Student: The target is UPF0292 protein AF_0905 from Archaeoglobus fulgidus: MEDYKPFFEAIDELKEKSENGWVVVVEGKKDVRSLRAIGVSGEIVVFTGYASTADTLKDRKVIILTDSDAKGMEIEKGLVEALKTYGKIPDVEIKRKIFSNVRKEISKVEEISAFYEKISGIEL

The starting antibody Fv, numbered sequentially along each chain, is: VH: QVQLVQSGAEVKKPGASVKVSCKGSGYTFRYYDIHWVRQAPGQRLEWIGEILVLLNIAKYNQKFKGRVTLTVDISASTAYMELSSLRSEDTAVYYCARGNDKIGWALDIWGQGTLVTVSS VL: DVVMTQSPLSLPVTPGEPASISCRSSQSLLHSNGNTYLNWYLQKPGQSPQLLIYGVSNRASGVPDRFSGSGSGTDFTLKISRVEAEDVGVYYCMQSVQLPKTFGQGTKVEIK

In silico complex, binder last:
Amino acid sequence: MEDYKPFFEAIDELKEKSENGWVVVVEGKKDVRSLRAIGVSGEIVVFTGYASTADTLKDRKVIILTDSDAKGMEIEKGLVEALKTYGKIPDVEIKRKIFSNVRKEISKVEEISAFYEKISGIEL
Amino acid sequence: QVQLVQSGAEVKKPGASVKVSCKGSGYTFRYYDIHWVRQAPGQRLEWIGEILVLLNIAKYNQKFKGRVTLTVDISASTAYMELSSLRSEDTAVYYCARGNDKIGWALDIWGQGTLVTVSS
Amino acid sequence: DVVMTQSPLSLPVTPGEPASISCRSSQSLLHSNGNTYLNWYLQKPGQSPQLLIYGVSNRASGVPDRFSGSGSGTDFTLKISRVEAEDVGVYYCMQSVQLPKTFGQGTKVEIK
């Protein structure tokens, strides 16, 4: 019924970039645990503020993976603007791909691991 | 060197509006928030709202529901608070303060305060 | 709103003696990012507030080491190991986890 192929492809892209030095930015510690459970192995940074986070990441390749809600979009927008000061363009498309076909079911990064387990049949 | 300087005291009648300015100097204005906090005579500090200068996004204490507007002029390094439909209970000292996200959004620099007196 | 409750509200002290101020919140101040957003401010007579402690226990720049903060969850303490005359004023705790951001009632420290 629901076609989750784009969701799984986005998760695979996330894991591959993480393995290749891209830093993933999330909103909280539960998000870190969720991403580790599905096999994201690279560096994950928890957002603490626009200037502080951007300064830490100014020399890195960055994926912004905040929640797909109003607060998560505000954080994404602000961090994009802060990184722009350093001439950096973070990846915001992986987040869009992850949530675009599953927004009826989940909107938070911390929900990804349980949802992945549910639709894949793989016990994490 | 790092400072916030506020506009002078105001005396207003009930129903009027007041606009308080807050000029920052000695730092890069857009890297910080500006918060507004008031203190009525003998009362605790009360948070009015904040403006994220980077995105020009204000967030408000719902207590002030539709009466407060926070703005910034980045080129002038100045924030503004406008409070409308003034009541006698709005008599207070109004402070602006700099929110520093590198120390957990603590308010690390405060303006000198602006007394707003609302009387008939 | 998160209610912040300080005790005592009035604290007369003798110079050179220790002082302790309690702050309790109606909800945990632990943010989902792992930080605890509890700050302390001092308002000296006739002055604007000034930052004393941020993030429970970190002294702001220029704050003497006789000031220390501790606590977690909903219970927090500010201690002054040896009160000096310049320490008089009103001490406020503040939470920044939820909107609206809220302050305690204040604790007035004065020399007796």

Tutor: Every structure and binding outcome here comes from computation, not from measurement.

Student: What does heavy Lys102 to Val do?

Tutor: Computed binding goes down sharply. In the starting design, our baseline, this CDR-H3 lysine rests against target Ala51 and Ser52. With valine, the antibody has no reliable placement on the target. A short, branched side chain may be a poor substitute for a long, charged one here.

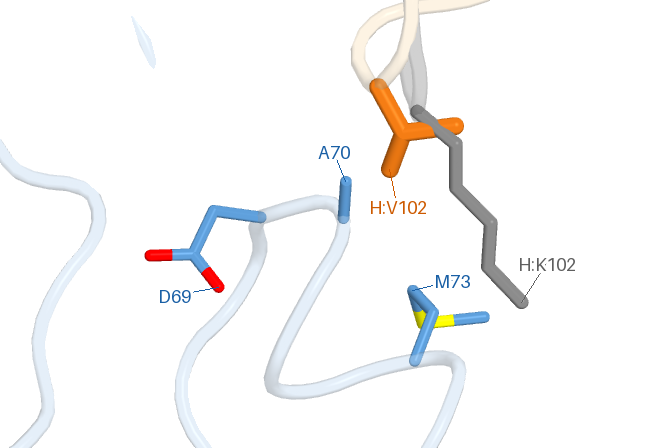
Heavy Lys102 to Val, with the old binder overlaid on the new pose, the old side chain gray, the new one orange, and target Asp69, Ala70 and Met73 blue. Each close-up shows one of several predicted models, with close polar atoms joined by dashes; the text follows the consensus of the predictions, so the two can differ.

Student: And heavy Arg30 to Ile, in CDR-H1?

Tutor: That variant is a poorer predicted binder. Either residue only grazes target Thr85, but CDR-H2 contacts shift. Heavy Leu55 leaves target Lys77 and replaces heavy Leu54 against target Tyr50, while heavy Ile57 loses target Glu74. The cost may therefore be indirect.

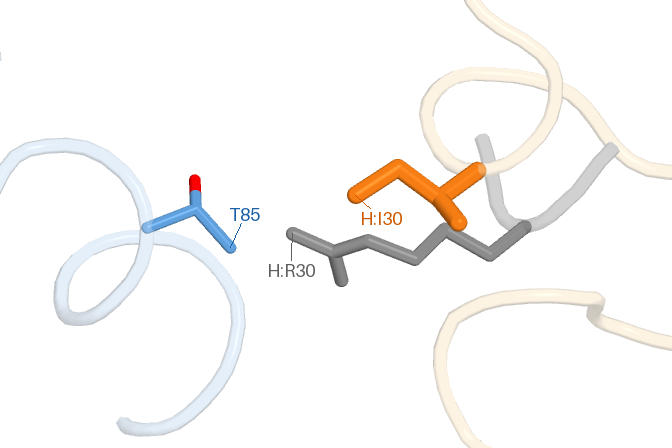
Heavy Arg30 to Ile, beside target Thr85.

Student: What about heavy Arg30 to Lys, which keeps the charge?

Tutor: Computed binding goes down here too. Lysine, like arginine, hardly reaches target Thr85. Heavy Tyr31 gains a hydrogen bond to that threonine, but heavy Leu54 loses target Tyr50 and Ala82, and heavy Asp101 loses its bond to the target Ser52 side chain. Positive charge alone apparently cannot replace arginine.

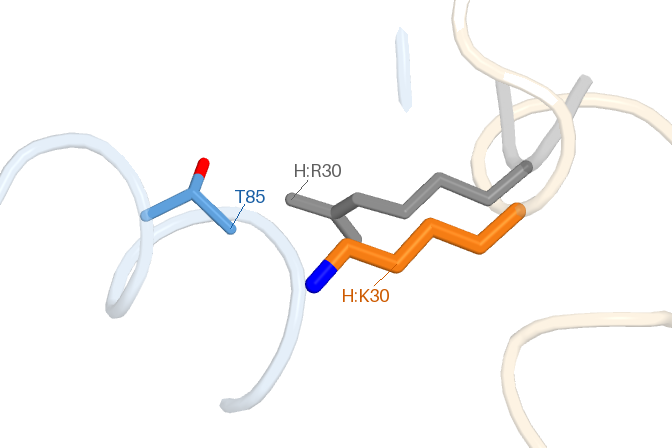
Heavy Arg30 to Lys, beside target Thr85.

Student: How does heavy Lys102 to Ile fare?

Tutor: It is a far poorer predicted binder. Lysine's packing against target Ala51 and Ser52 gives way to an uncertain pose. Isoleucine and valine are both uncharged and branched near the backbone, so the loop may need lysine's flexibility, its charge, or both.

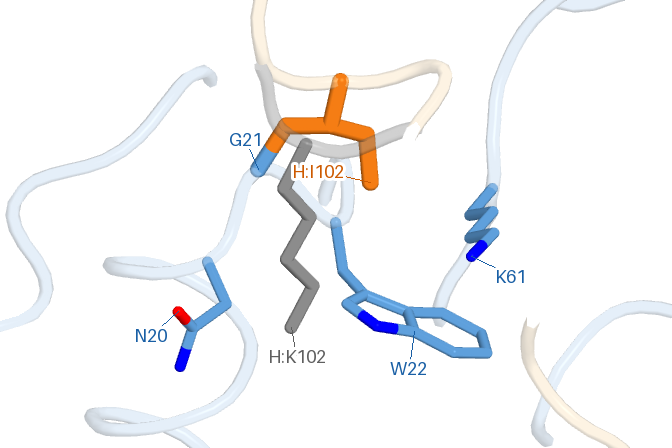
Heavy Lys102 to Ile, with the old binder overlaid on the new pose and target Asn20, Gly21, Trp22 and Lys61 drawn.

Student: Suppose heavy Leu52 to Ile comes together with light His31 to Tyr?

Tutor: Computed binding stays about level, so the starting design remains the baseline. Heavy residue 52, in CDR-H2, lies against target Tyr50 either way. In CDR-L1, tyrosine hydrogen-bonds to target Lys71, where histidine has no consistent contact. Other packing is traded: heavy Leu54, for instance, gains target Ala51 but loses Tyr50. A new hydrogen bond need not bring a net gain.

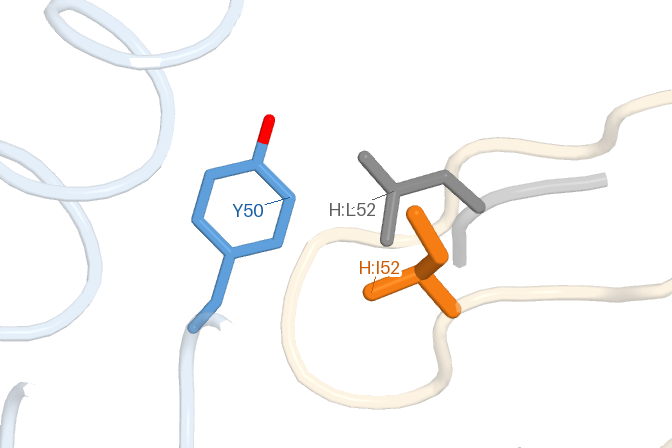
Heavy Leu52 to Ile, beside target Tyr50.

Student: What about heavy Tyr31 to Ile with heavy Asp101 to Leu?

Tutor: Computed binding goes down steeply, and no dependable pose emerges. In the baseline, heavy Tyr31 only brushes target Ala51 and Thr85. Heavy Asp101, in CDR-H3, hydrogen-bonds to the backbone of target Tyr50, Ala51 and Ser52, and to the serine's side chain. Those residues begin a helix, where exposed backbone NH groups suit a carboxylate. Leucine's side chain cannot accept such bonds, a plausible cause, though this pair does not isolate either mutation.

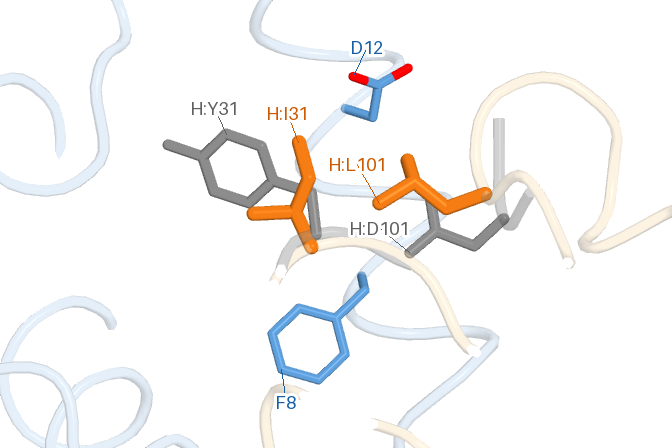
Heavy Tyr31 to Ile and Asp101 to Leu, with the old binder overlaid on the new pose and target Phe8 and Asp12 drawn.

Student: And heavy Tyr31 to Met alone?

Tutor: This variant is a slightly better predicted binder and becomes the baseline. Where tyrosine skims the surface, methionine settles against target Ala51 and Ala82. Its flexible, nonpolar chain probably fits those small methyl groups more easily than a rigid ring does.

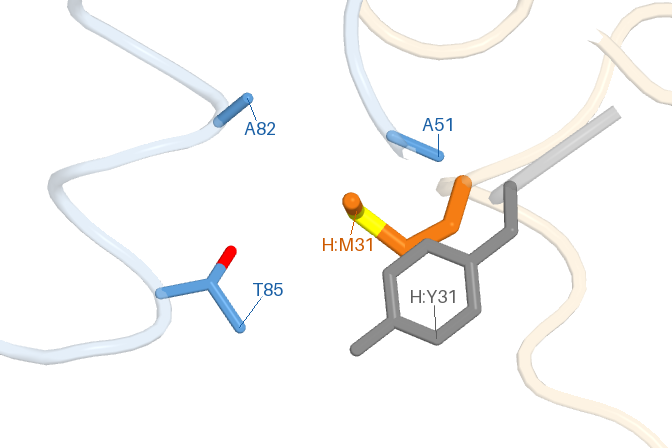
Heavy Tyr31 to Met, with target Ala51, Ala82 and Thr85.

Student: What happens with heavy Leu52 to Met?

Tutor: Computed binding is essentially unchanged, and leucine stays. Methionine keeps the contact with target Tyr50 and also reaches target Glu74. However, heavy Ile57 loses that glutamate, and heavy Leu54 loses target Tyr50 and Gly78. The gain and losses seem to cancel.

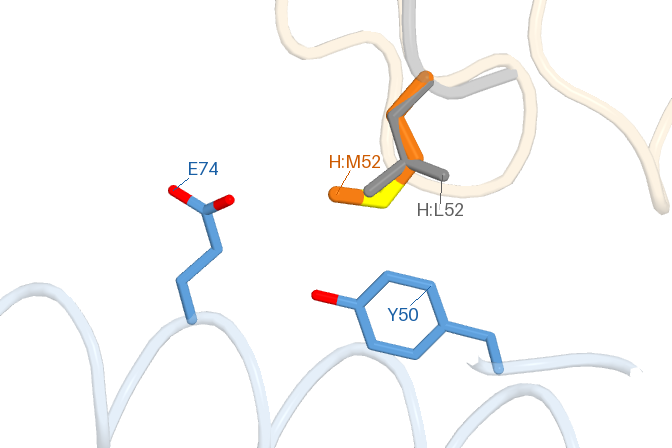
Heavy Leu52 to Met, with target Tyr50 and Glu74.

Student: How about heavy Asp101 to Asn?

Tutor: It is a much poorer predicted binder. Aspartate sits on target Gly49 and Ala51 and caps the helix, whereas the asparagine variant has no trustworthy pose. The two side chains are nearly the same shape, which suggests that the negative charge matters, as it often does at a helix's partially positive amino end.

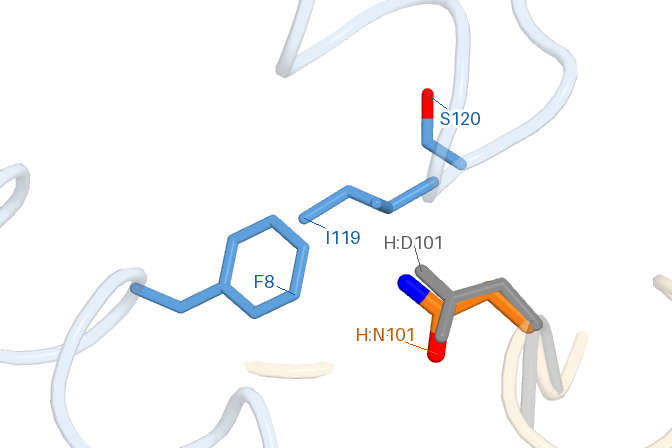
Heavy Asp101 to Asn, with the old binder overlaid on the new pose and target Phe8, Ile119 and Ser120 drawn.

Student: What does heavy Leu52 to Ile do alongside heavy Leu55 to Ile?

Tutor: Computed binding goes up, and both mutations join heavy Met31 in the baseline. Heavy Ile52 still meets target Tyr50, while heavy Ile55 keeps target Lys77 but drops leucine's contact with Gly78. Those local contacts do not explain the gain. Over in CDR-H3, heavy Trp105 loses target Gly49, but heavy Lys102 forms a salt bridge with target Asp55, so the pair may seat the antibody a little differently. Neither mutation can take the credit alone.

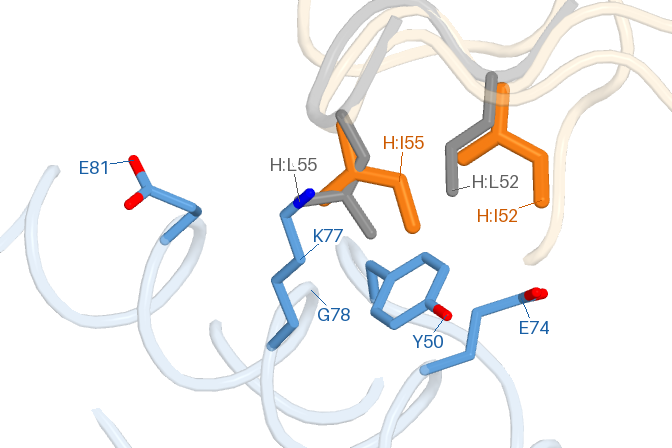
Heavy Leu52 to Ile and Leu55 to Ile, with target Tyr50, Glu74, Lys77, Gly78 and Glu81.

Student: And light Ser32 to Gln, in CDR-L1?

Tutor: The result is a better predicted binder, which becomes the baseline. Serine's main chain hydrogen-bonds to the main chain of target Lys29. Glutamine preserves that bond and adds packing against target Glu27 and Gly28. Its longer reach to this loop probably outweighs the loss of a salt bridge between heavy Arg30 and target Glu81.

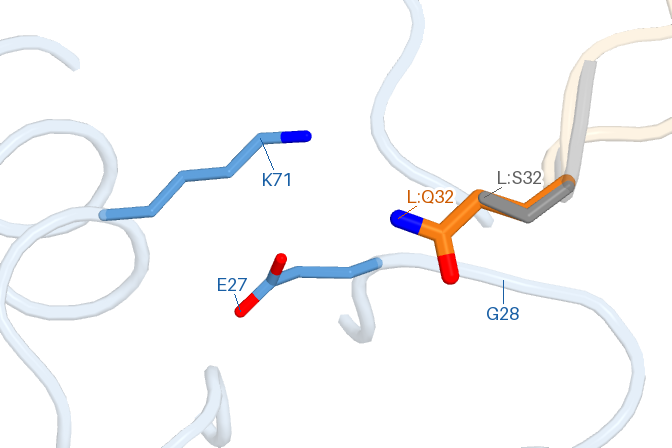
Light Ser32 to Gln, with target Glu27, Gly28 and Lys71.

Student: What follows from heavy Lys59 to Asn?

Tutor: Computed binding goes down slightly, so lysine stays. This CDR-H2 residue forms a salt bridge with target Glu74, which the shorter, neutral asparagine scarcely reaches. Heavy Asp101 also loses its bond to the target Ser52 side chain. Heavy Arg30 regains its bridge to target Glu81, perhaps softening the cost.

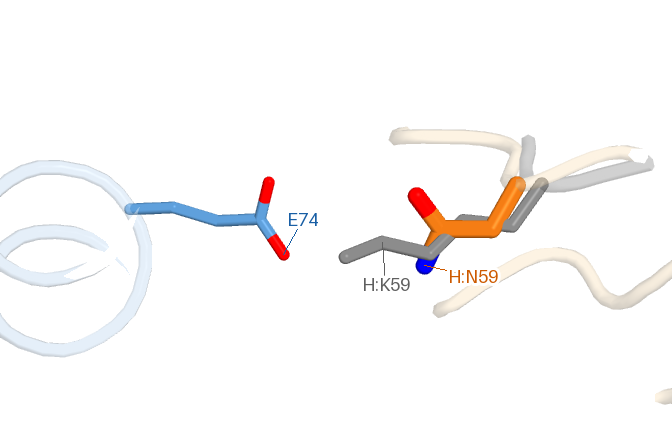
Heavy Lys59 to Asn, beside target Glu74.

Student: How does heavy Asp101 to Glu compare?

Tutor: It is a poorer predicted binder and is not kept. Glutamate retains aspartate's hydrogen bonds to target Tyr50, Ala51 and Ser52, but packing elsewhere moves. Heavy Leu54 trades target Tyr50 and Glu81 for Ala51 and Thr85, and heavy Ile55 loses target Lys77. The charge seems to preserve the helix cap while the extra length disturbs the fit.

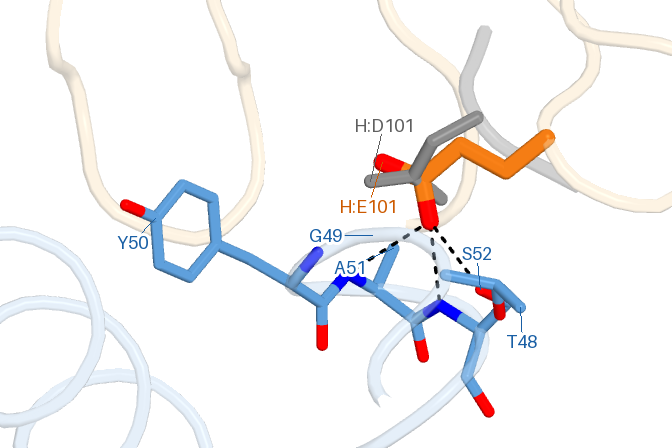
Heavy Asp101 to Glu, with target Thr48 through Ser52.

Student: And heavy Asp101 to Asn on the current baseline?

Tutor: Again, computed binding goes down a long way. Asparagine still touches target Gly49 and bonds to the backbone of Ala51 and Ser52. It lacks aspartate's bonds to the target Tyr50 backbone and Ser52 side chain, as well as the packing on Ala51. A neutral amide appears to cap this helix only partly.

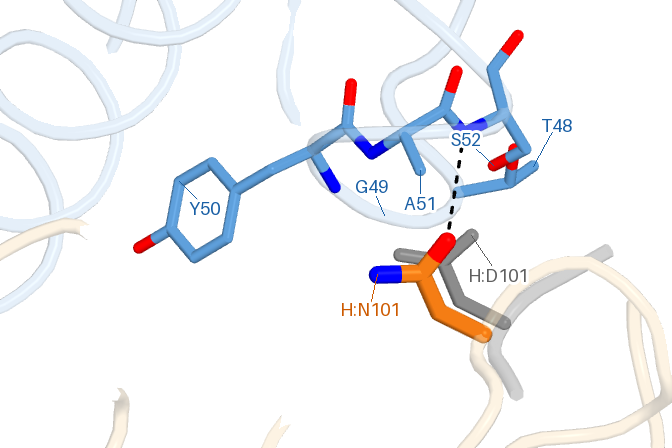
Heavy Asp101 to Asn, with target Thr48 through Ser52.

Student: Which variant is best overall?

Tutor: The one combining heavy Tyr31 to Met, heavy Leu52 to Ile, heavy Leu55 to Ile and light Ser32 to Gln. It is a far better predicted binder than the start, with a confidently modelled interface.

Its sequence is: VH: QVQLVQSGAEVKKPGASVKVSCKGSGYTFRMYDIHWVRQAPGQRLEWIGEIIVLINIAKYNQKFKGRVTLTVDISASTAYMELSSLRSEDTAVYYCARGNDKIGWALDIWGQGTLVTVSS VL: DVVMTQSPLSLPVTPGEPASISCRSSQSLLHQNGNTYLNWYLQKPGQSPQLLIYGVSNRASGVPDRFSGSGSGTDFTLKISRVEAEDVGVYYCMQSVQLPKTFGQGTKVEIK

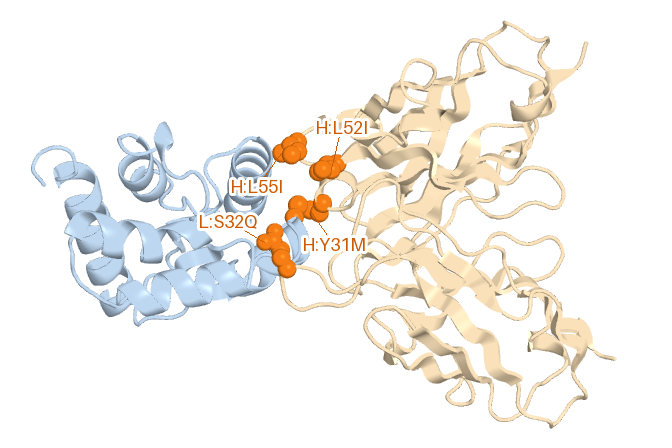
The whole final complex, with the target pale blue, the binder pale orange and the side chains that differ from the start as orange spheres.

Student: So what does this target want from a binder?

Tutor: Above all, the predictions favor a short carboxylate, heavy Asp101, capping the target helix at Tyr50 through Ser52. Beside it they favor a long, positive heavy Lys102, which reaches target Asp55.

Around that core they favor nonpolar packing: heavy Met31 on target Ala51, heavy Ile52 and Leu54 on target Tyr50, and heavy Leu54, Ile55 and Ile57 along the target helix from Glu74 to Ala82. Long polar side chains suit the edges, with heavy Lys59 pairing with target Glu74, heavy Arg30 bonding to target Thr85, and light Gln32 lying against target Glu27 and Gly28. Heavy Trp105 and light Asn33 bond to the target backbone at Thr48 and Phe47 respectively, though no variant tests them, or heavy Leu54 and Ile57.

The predictions most strongly disfavor a neutral residue at heavy 101 and valine or isoleucine at heavy 102. Lengthening heavy Asp101 or replacing heavy Arg30 with lysine or isoleucine also lowers computed binding, and giving up the heavy Lys59 salt bridge lowers it a little.